Scientist: The target is the sporulation protein YabP from Eubacteriales, possibly just one domain of it. The site is a stretch of strands and loops where hydrophobic side chains lie among charged ones.

The target sequence is: MNDTNNRVPVKLNGQDVNIQNREKIKVTGVNDIIGFDETFVDIETELGKMLIRGEGLKIARLSLEQHELVINGYVYSCEYEDTNKNKKGIVGRIFR

The starting design, a 74-residue minibinder, is: SLENLRYSISAEAEPGVEIEAKVRKRDGRLFILAFDKEGNVASFEVPASDRTQVFDVTVGGRPVTLTVRPEPLN

This is the structural model for those sequences.
Amino acid sequence: MNDTNNRVPVKLNGQDVNIQNREKIKVTGVNDIIGFDETFVDIETELGKMLIRGEGLKIARLSLEQHELVINGYVYSCEYEDTNKNKKGIVGRIFR
Amino acid sequence: SLENLRYSISAEAEPGVEIEAKVRKRDGRLFILAFDKEGNVASFEVPASDRTQVFDVTVGGRPVTLTVRPEPLN
């Protein structure tokens, strides 16, 4: 059951988000914790800023060296807060 | 009165042990996070105070002293 020993994953600017039973969320590619309380965790990631909302949120693991974050608590949402990337690709393909 | 205070945090650990710490205030409570390079954390909340607060915690099995200081402008 060692999927890391026999695989070569293709992972460009890689990030994974895993939400287990809406009571745990594991995020990779984490570069910094910007803000947190029991209702949200705001993080900087390889792919931009990310906002995690919920109730009873508590950080269970954090390694900026390994770019890993684990949060326990009831998960409402996990969303990217794009301010720079949201429409450039679509407009560039269609109009320009 | 406490609603106008902001807070800073520092961590003291054994020589060669690198600990980062963060503090955030919400609704009269302070949310405190201390973590090492290996992913171990100490995470807890306390009532906000207008006095310096000192917490002895364990991160990755190592003793860490956290000092939370109210900022004079808030």

How do they meet?

Colleague: Binder strands 2, 3 and 4 face the site, meeting the target from Asp32 to Glu38 and from Lys58 to Glu65. All structures and outcomes here are computed, and only experiments could confirm them.

Scientist: With the starting design as the current lead, what comes of mutating isoleucine 32 to phenylalanine and phenylalanine 35 to leucine?

Colleague: The calculation strongly disfavors the pair. On binder strand 3, Phe35 rests against target Leu62 and Leu64, while the binder's Ile32 only grazes target Phe36. The variant has no reliable pose, so neither mutation can be singled out.

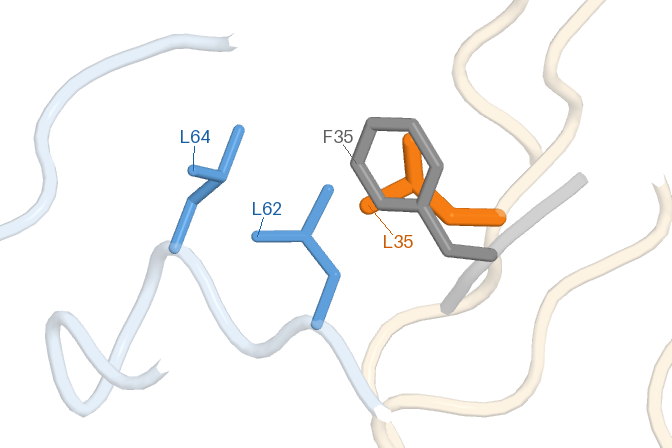
Phenylalanine 35 to leucine, with the old side chain gray, the new one orange, and target Leu62 and Leu64 blue. The close-ups each come from a single predicted structure, whose polar contacts are dashed; the discussion ignores those that don't recur across predictions.

Scientist: What about lysine 22 to valine, on strand 2?

Colleague: It performs about the same in silico, and the current lead stays. A salt bridge to target Asp32 gives way to packing against target Phe36, and binder Arg24 gains contact with target Gly35. These changes may offset each other.

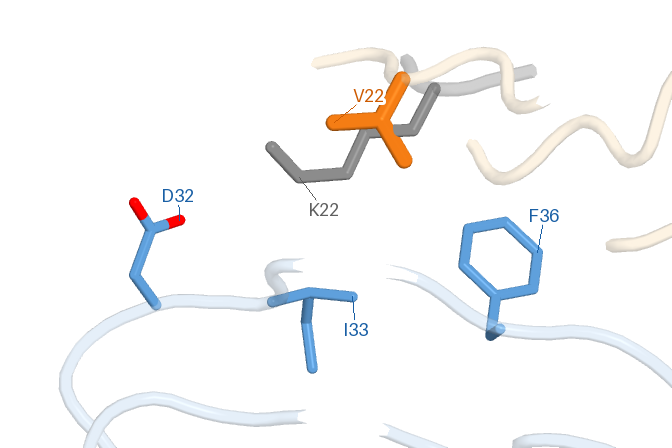
Lysine 22 to valine, with target Asp32, Ile33 and Phe36.

Scientist: And glycine 39 to glutamate, on strand 4?

Colleague: That underperforms badly in silico. Binder Gly39 makes a backbone-to-backbone hydrogen bond with target Leu62, and the variant cannot be placed with confidence. A side chain may disturb that close approach.

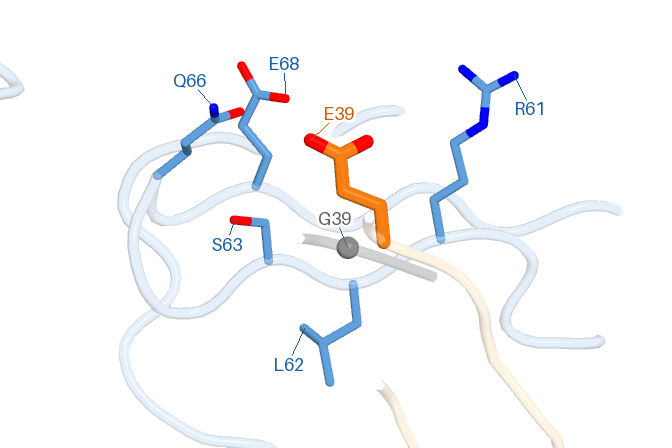
Glycine 39 to glutamate, with target Arg61, Leu62 and Ser63.

Scientist: How does glycine 39 to threonine fare?

Colleague: It is disfavored by the calculation. Threonine keeps the backbone bond and adds packing and a hydrogen bond with target Arg61, while binder Glu38 shifts its backbone hydrogen bond from target Arg61 to Ser63. The contacts do not readily explain the decline; perhaps the backbone shape suits glycine's flexibility.

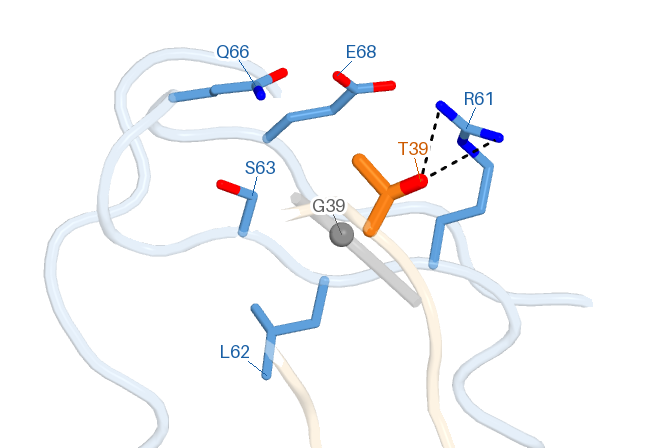
Glycine 39 to threonine, with target Arg61, Leu62 and Ser63.

Scientist: And glycine 39 to asparagine?

Colleague: The calculation heavily disfavors it. No dependable pose emerges to show the bond to target Leu62. Asparagine is neutral, so charge alone is unlikely to explain this position's sensitivity.

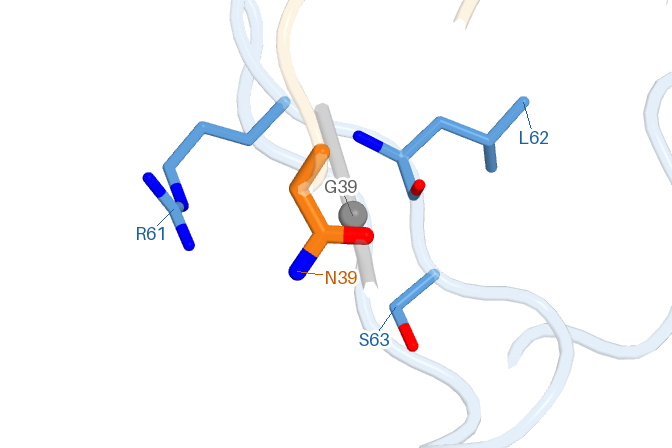
Glycine 39 to asparagine, with target Arg61, Leu62 and Ser63.

Scientist: What happens with lysine 22 to serine plus leucine 33 to methionine?

Colleague: The variant underperforms by a wide margin in silico. In the current lead, binder Lys22 pairs with target Asp32, and binder Leu33 on strand 3 nestles against target Phe36, Ile59 and Leu62. Methionine might fit that patch less well, but the new pose is uncertain and serine could contribute.

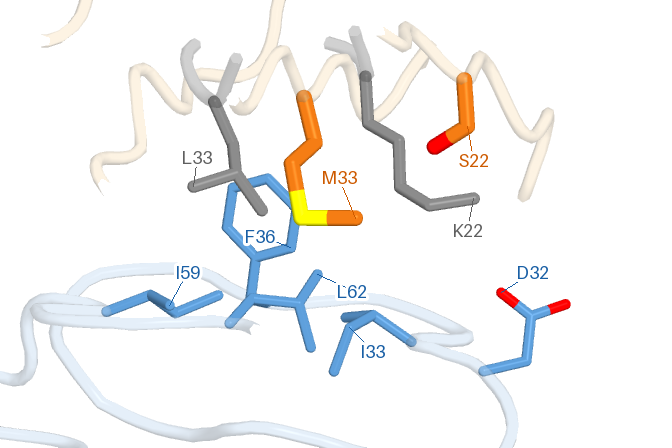
Leucine 33 to methionine and lysine 22 to serine, with target Asp32, Phe36, Ile59 and Leu62.

Scientist: In the binder's loop, what about lysine 37 to glycine with glutamate 38 to leucine?

Colleague: They are disfavored by the calculation. Backbone hydrogen bonds to target Ser63 and Arg61 persist, while the lysine's packing against target Glu65 becomes a bond between backbones. A looser loop or the lost charges could be responsible.

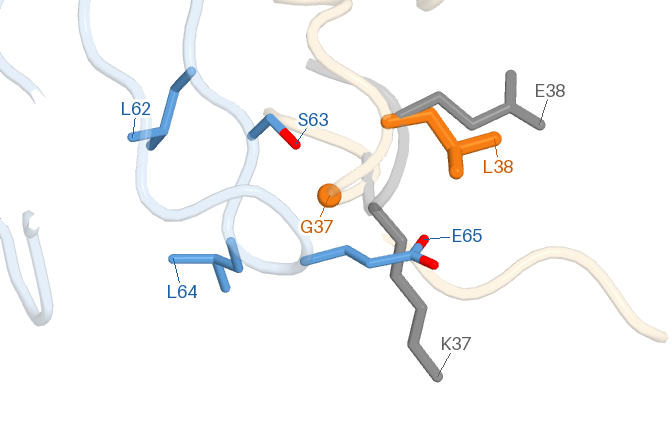
Lysine 37 to glycine and glutamate 38 to leucine, with target Leu62, Ser63, Leu64 and Glu65.

Scientist: And arginine 29 to histidine with glycine 39 to valine?

Colleague: In silico, this underperforms severely. The binder's Arg29, on strand 3, had a salt bridge to target Glu38, and the variant finds no convincing pose. Replacing the glycine is a plausible cause given the single mutations, though valine is not tested alone.

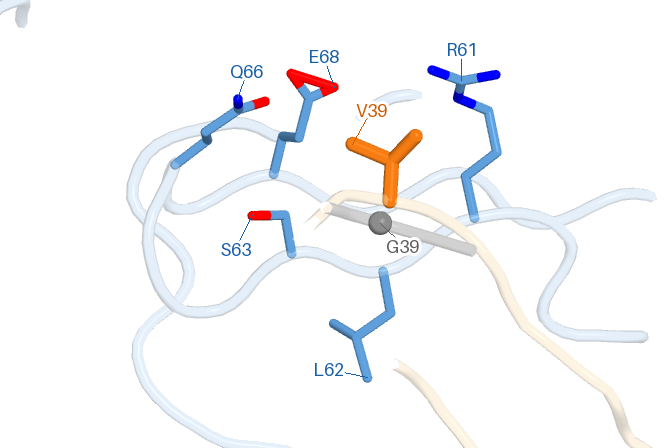
Glycine 39 to valine, with target Arg61, Leu62 and Ser63.

Scientist: What about lysine 22 to leucine with glycine 39 to glutamate?

Colleague: The calculation strongly disfavors it. The lysine that paired with target Asp32 is gone, and the pose is unresolved. The glutamate does similar damage alone, so it may be sufficient here.

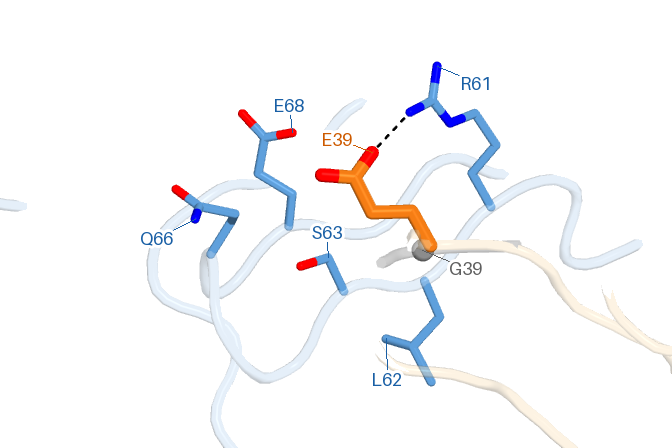
Glycine 39 to glutamate, with target Arg61, Leu62, Ser63, Gln66 and Glu68.

Scientist: How about isoleucine 32 to glutamine and aspartate 36 to glutamine?

Colleague: Together they greatly underperform in silico. The original strand 3 residues only brush target Phe36 and Leu62, respectively, yet the variant has no trustworthy pose. Contacts do not explain this; the binder's own fold may be affected.

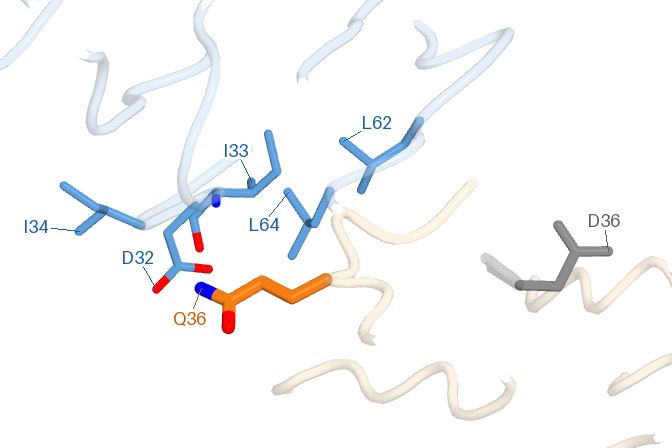
Aspartate 36 to glutamine, overlaid on the earlier design's pose, with target Asp32, Ile33, Ile34, Leu62 and Leu64.

Scientist: What does valine 41 to alanine do?

Colleague: It underperforms in silico, leaving the starting design as the current lead. From binder strand 4, Val41 touches target Ile59, Ala60, Arg61 and Leu62. Alanine reaches only Ile59 and Arg61, and binder Ser43 loses its backbone hydrogen bond to target Lys58. The smaller side chain probably underfills the space.

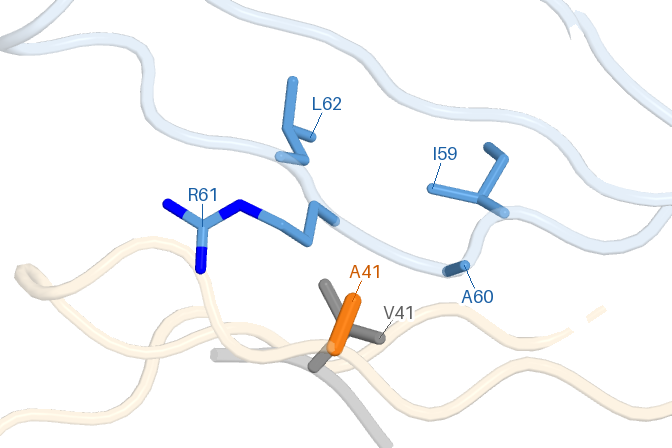
Valine 41 to alanine, with target Ile59, Ala60, Arg61 and Leu62.

Scientist: And serine 43 to glutamine, on the same strand?

Colleague: This is favored by the calculation and becomes the current lead. The backbone hydrogen bond to target Lys58 is exchanged for a hydrogen bond to the backbone of target Ile59. Glutamine's longer reach may suit the gap.

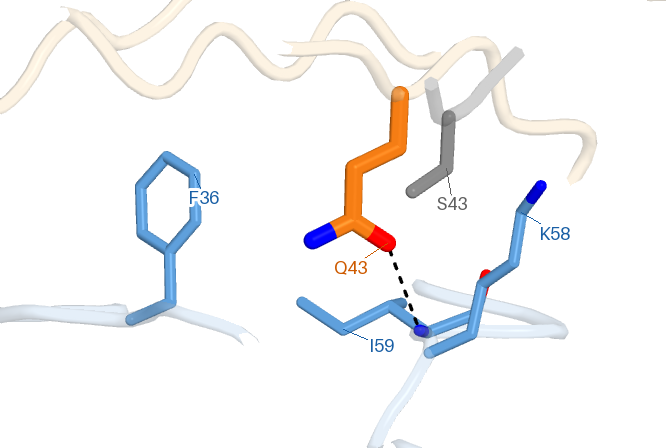
Serine 43 to glutamine, with target Phe36, Lys58 and Ile59.

Scientist: From there, what about arginine 29 to leucine and valine 41 to tryptophan?

Colleague: The calculation disfavors them sharply. Leucine gives up the salt bridge to target Glu38 and makes no lasting contact. Tryptophan touches the same residues as valine, but binder Lys22, Phe31 and Leu33 all lose target Phe36. Binder Arg24 gains a salt bridge to target Asp37, while binder Glu20 nears the like-charged target Asp32. The bulky ring may displace the sheet, though its effect is not isolated.

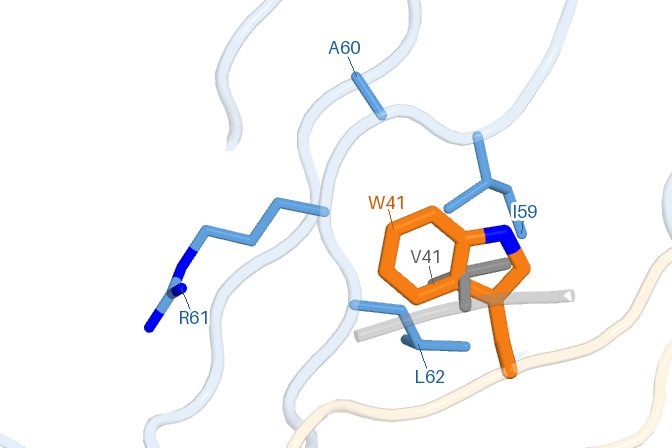
Valine 41 to tryptophan, with target Ile59, Ala60, Arg61 and Leu62.

Scientist: What about arginine 24 to histidine with glutamine 43 to phenylalanine?

Colleague: The pair outperforms the current lead in silico, and both carry forward. On strand 2, histidine loses arginine's hydrogen bonds to the backbone of target Ile33 and Ile34, but keeps contact with target Gly35 and Phe36 and adds Phe40. Phenylalanine trades glutamine's hydrogen bond for packing against target Phe36, Lys58 and Ile59. Covering more nonpolar surface may outweigh the lost bonds.

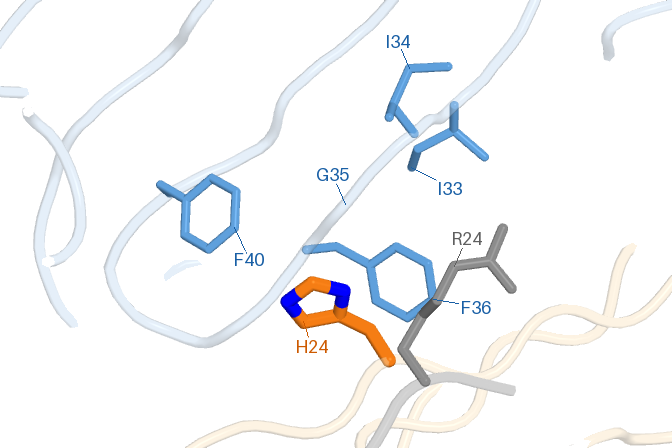
Arginine 24 to histidine, with target Ile33, Ile34, Gly35, Phe36 and Phe40.

Scientist: And histidine 24 to arginine with phenylalanine 35 to tryptophan?

Colleague: The calculation favors this variant, making it the current lead. Arginine gives up target Gly35 and Phe40 but regains the backbone of target Ile34. Tryptophan retains target Leu62 and Leu64 and extends to target Ile33, which binder Lys22 stops packing against. The larger ring plausibly links both segments of the site, though either mutation could supply the gain.

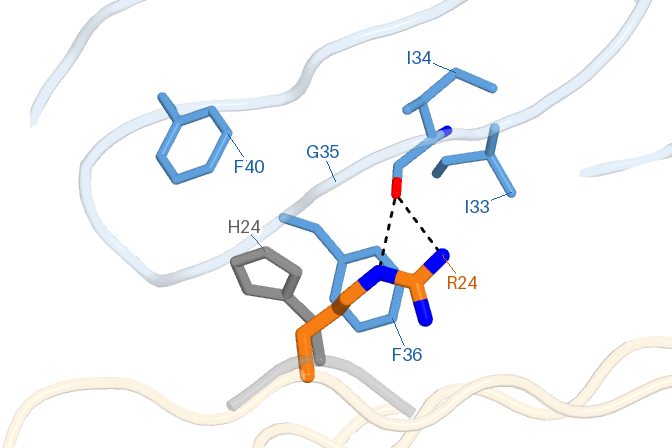
Histidine 24 to arginine, with target Ile33, Ile34, Gly35, Phe36 and Phe40.

Scientist: How do leucine 33 to phenylalanine and glycine 39 to leucine fare?

Colleague: They underperform drastically in silico. Binder Leu33 had been lying against target Ile33, Phe36 and Ile59, and the variant cannot be reliably positioned. The ring may crowd that patch, but losing the glycine beside target Leu62 could be enough.

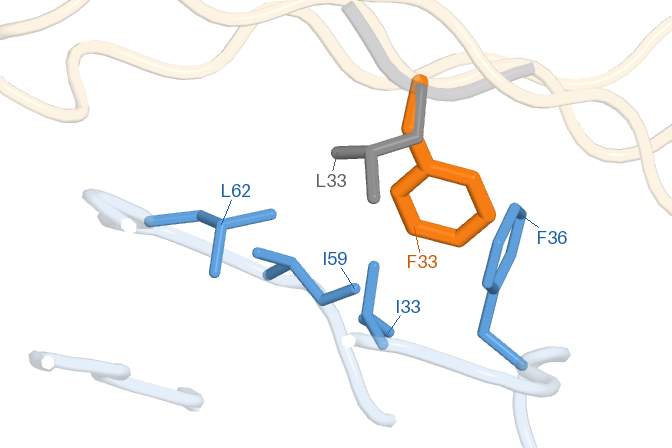
Leucine 33 to phenylalanine, overlaid on the earlier design's pose, with target Ile33, Phe36, Ile59 and Leu62.

Scientist: And valine 41 to arginine?

Colleague: It is strongly disfavored by the calculation, with no clear pose. A long, positive side chain probably fits poorly where valine sat among target Ile59, Ala60 and Leu62, especially next to the positive target Arg61.

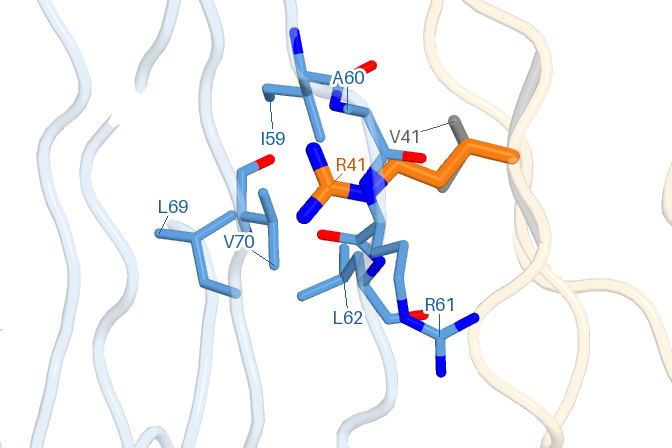
Valine 41 to arginine, overlaid on the earlier design's pose, with target Ile59, Ala60, Arg61 and Leu62.

Scientist: What about arginine 26 to isoleucine, on strand 2?

Colleague: That variant underperforms in silico. Isoleucine touches target Asp37 and Phe40 but cannot make arginine's salt bridge to Asp37 or its hydrogen bond to target Thr39. Binder Trp35 also loses target Ile33. This acidic edge seems to prefer a positive partner.

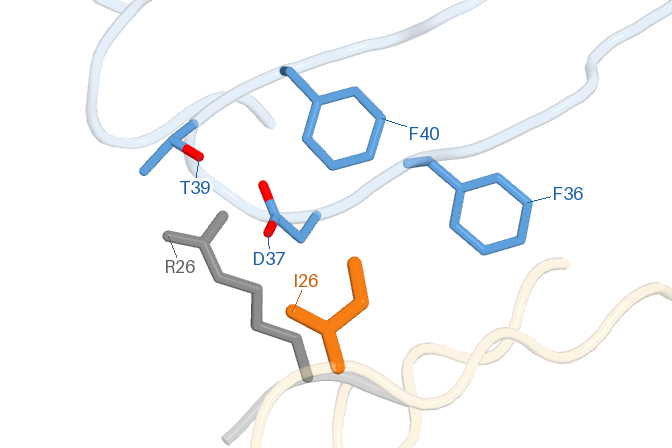
Arginine 26 to isoleucine, with target Phe36, Asp37, Thr39 and Phe40.

Scientist: And arginine 24 to leucine with glycine 39 to serine?

Colleague: The calculation disfavors them by a large margin. Leucine loses the bond to the backbone of target Ile34 and packs much as histidine did. Serine keeps the bond to target Leu62, touches target Arg61 and hydrogen bonds to target Glu68. Binder Lys22 regains packing with target Ile33, while binder Phe43 loses target Ile59. As with threonine, added contacts may not compensate for losing glycine, although leucine could share the blame.

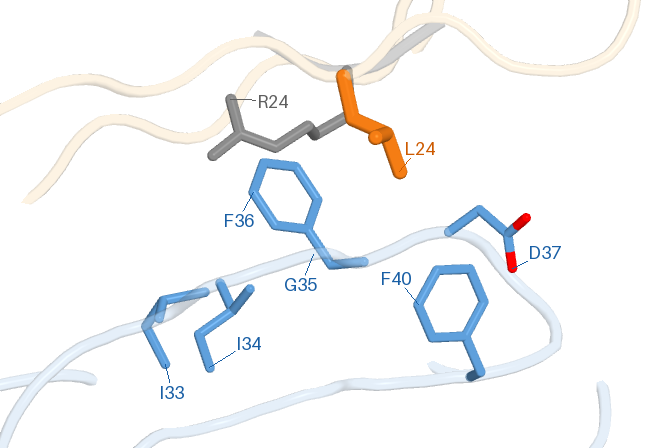
Arginine 24 to leucine, with target Ile34, Gly35, Phe36 and Phe40.

Scientist: Which design comes out best overall?

Colleague: The one carrying phenylalanine 35 to tryptophan and serine 43 to phenylalanine, with binder Arg24 restored. It far outperforms the starting design in silico, and its interface is confidently predicted.

Its sequence is: SLENLRYSISAEAEPGVEIEAKVRKRDGRLFILAWDKEGNVAFFEVPASDRTQVFDVTVGGRPVTLTVRPEPLN

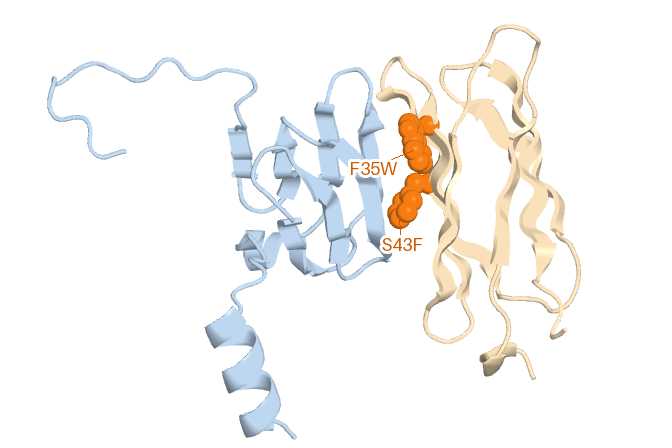
The whole final complex, with the target pale blue, the binder pale orange, and side chains that differ from the start as orange spheres.

Scientist: So what does this target want from a binder?

Colleague: The predictions favor a hydrophobic center covering target Ile33, Phe36, Ile59, Leu62 and Leu64. The binder supplies it with Phe31, Leu33, a medium-sized Val41, and the aromatics Trp35 and Phe43, though each of those last two arrives alongside another mutation.

At the edges, they favor binder Gly39 against the backbone of target Leu62, and a positive binder Arg26 facing target Asp37. Binder Arg24 bonds to the target backbone, although histidine there also appears in a favored variant, and binder Lys22 can become valine with little change.

They argue against replacing binder Gly39, against making binder position 41 smaller, positively charged or probably much bulkier, and against trading the salt bridge of binder Arg26 for hydrophobic contact.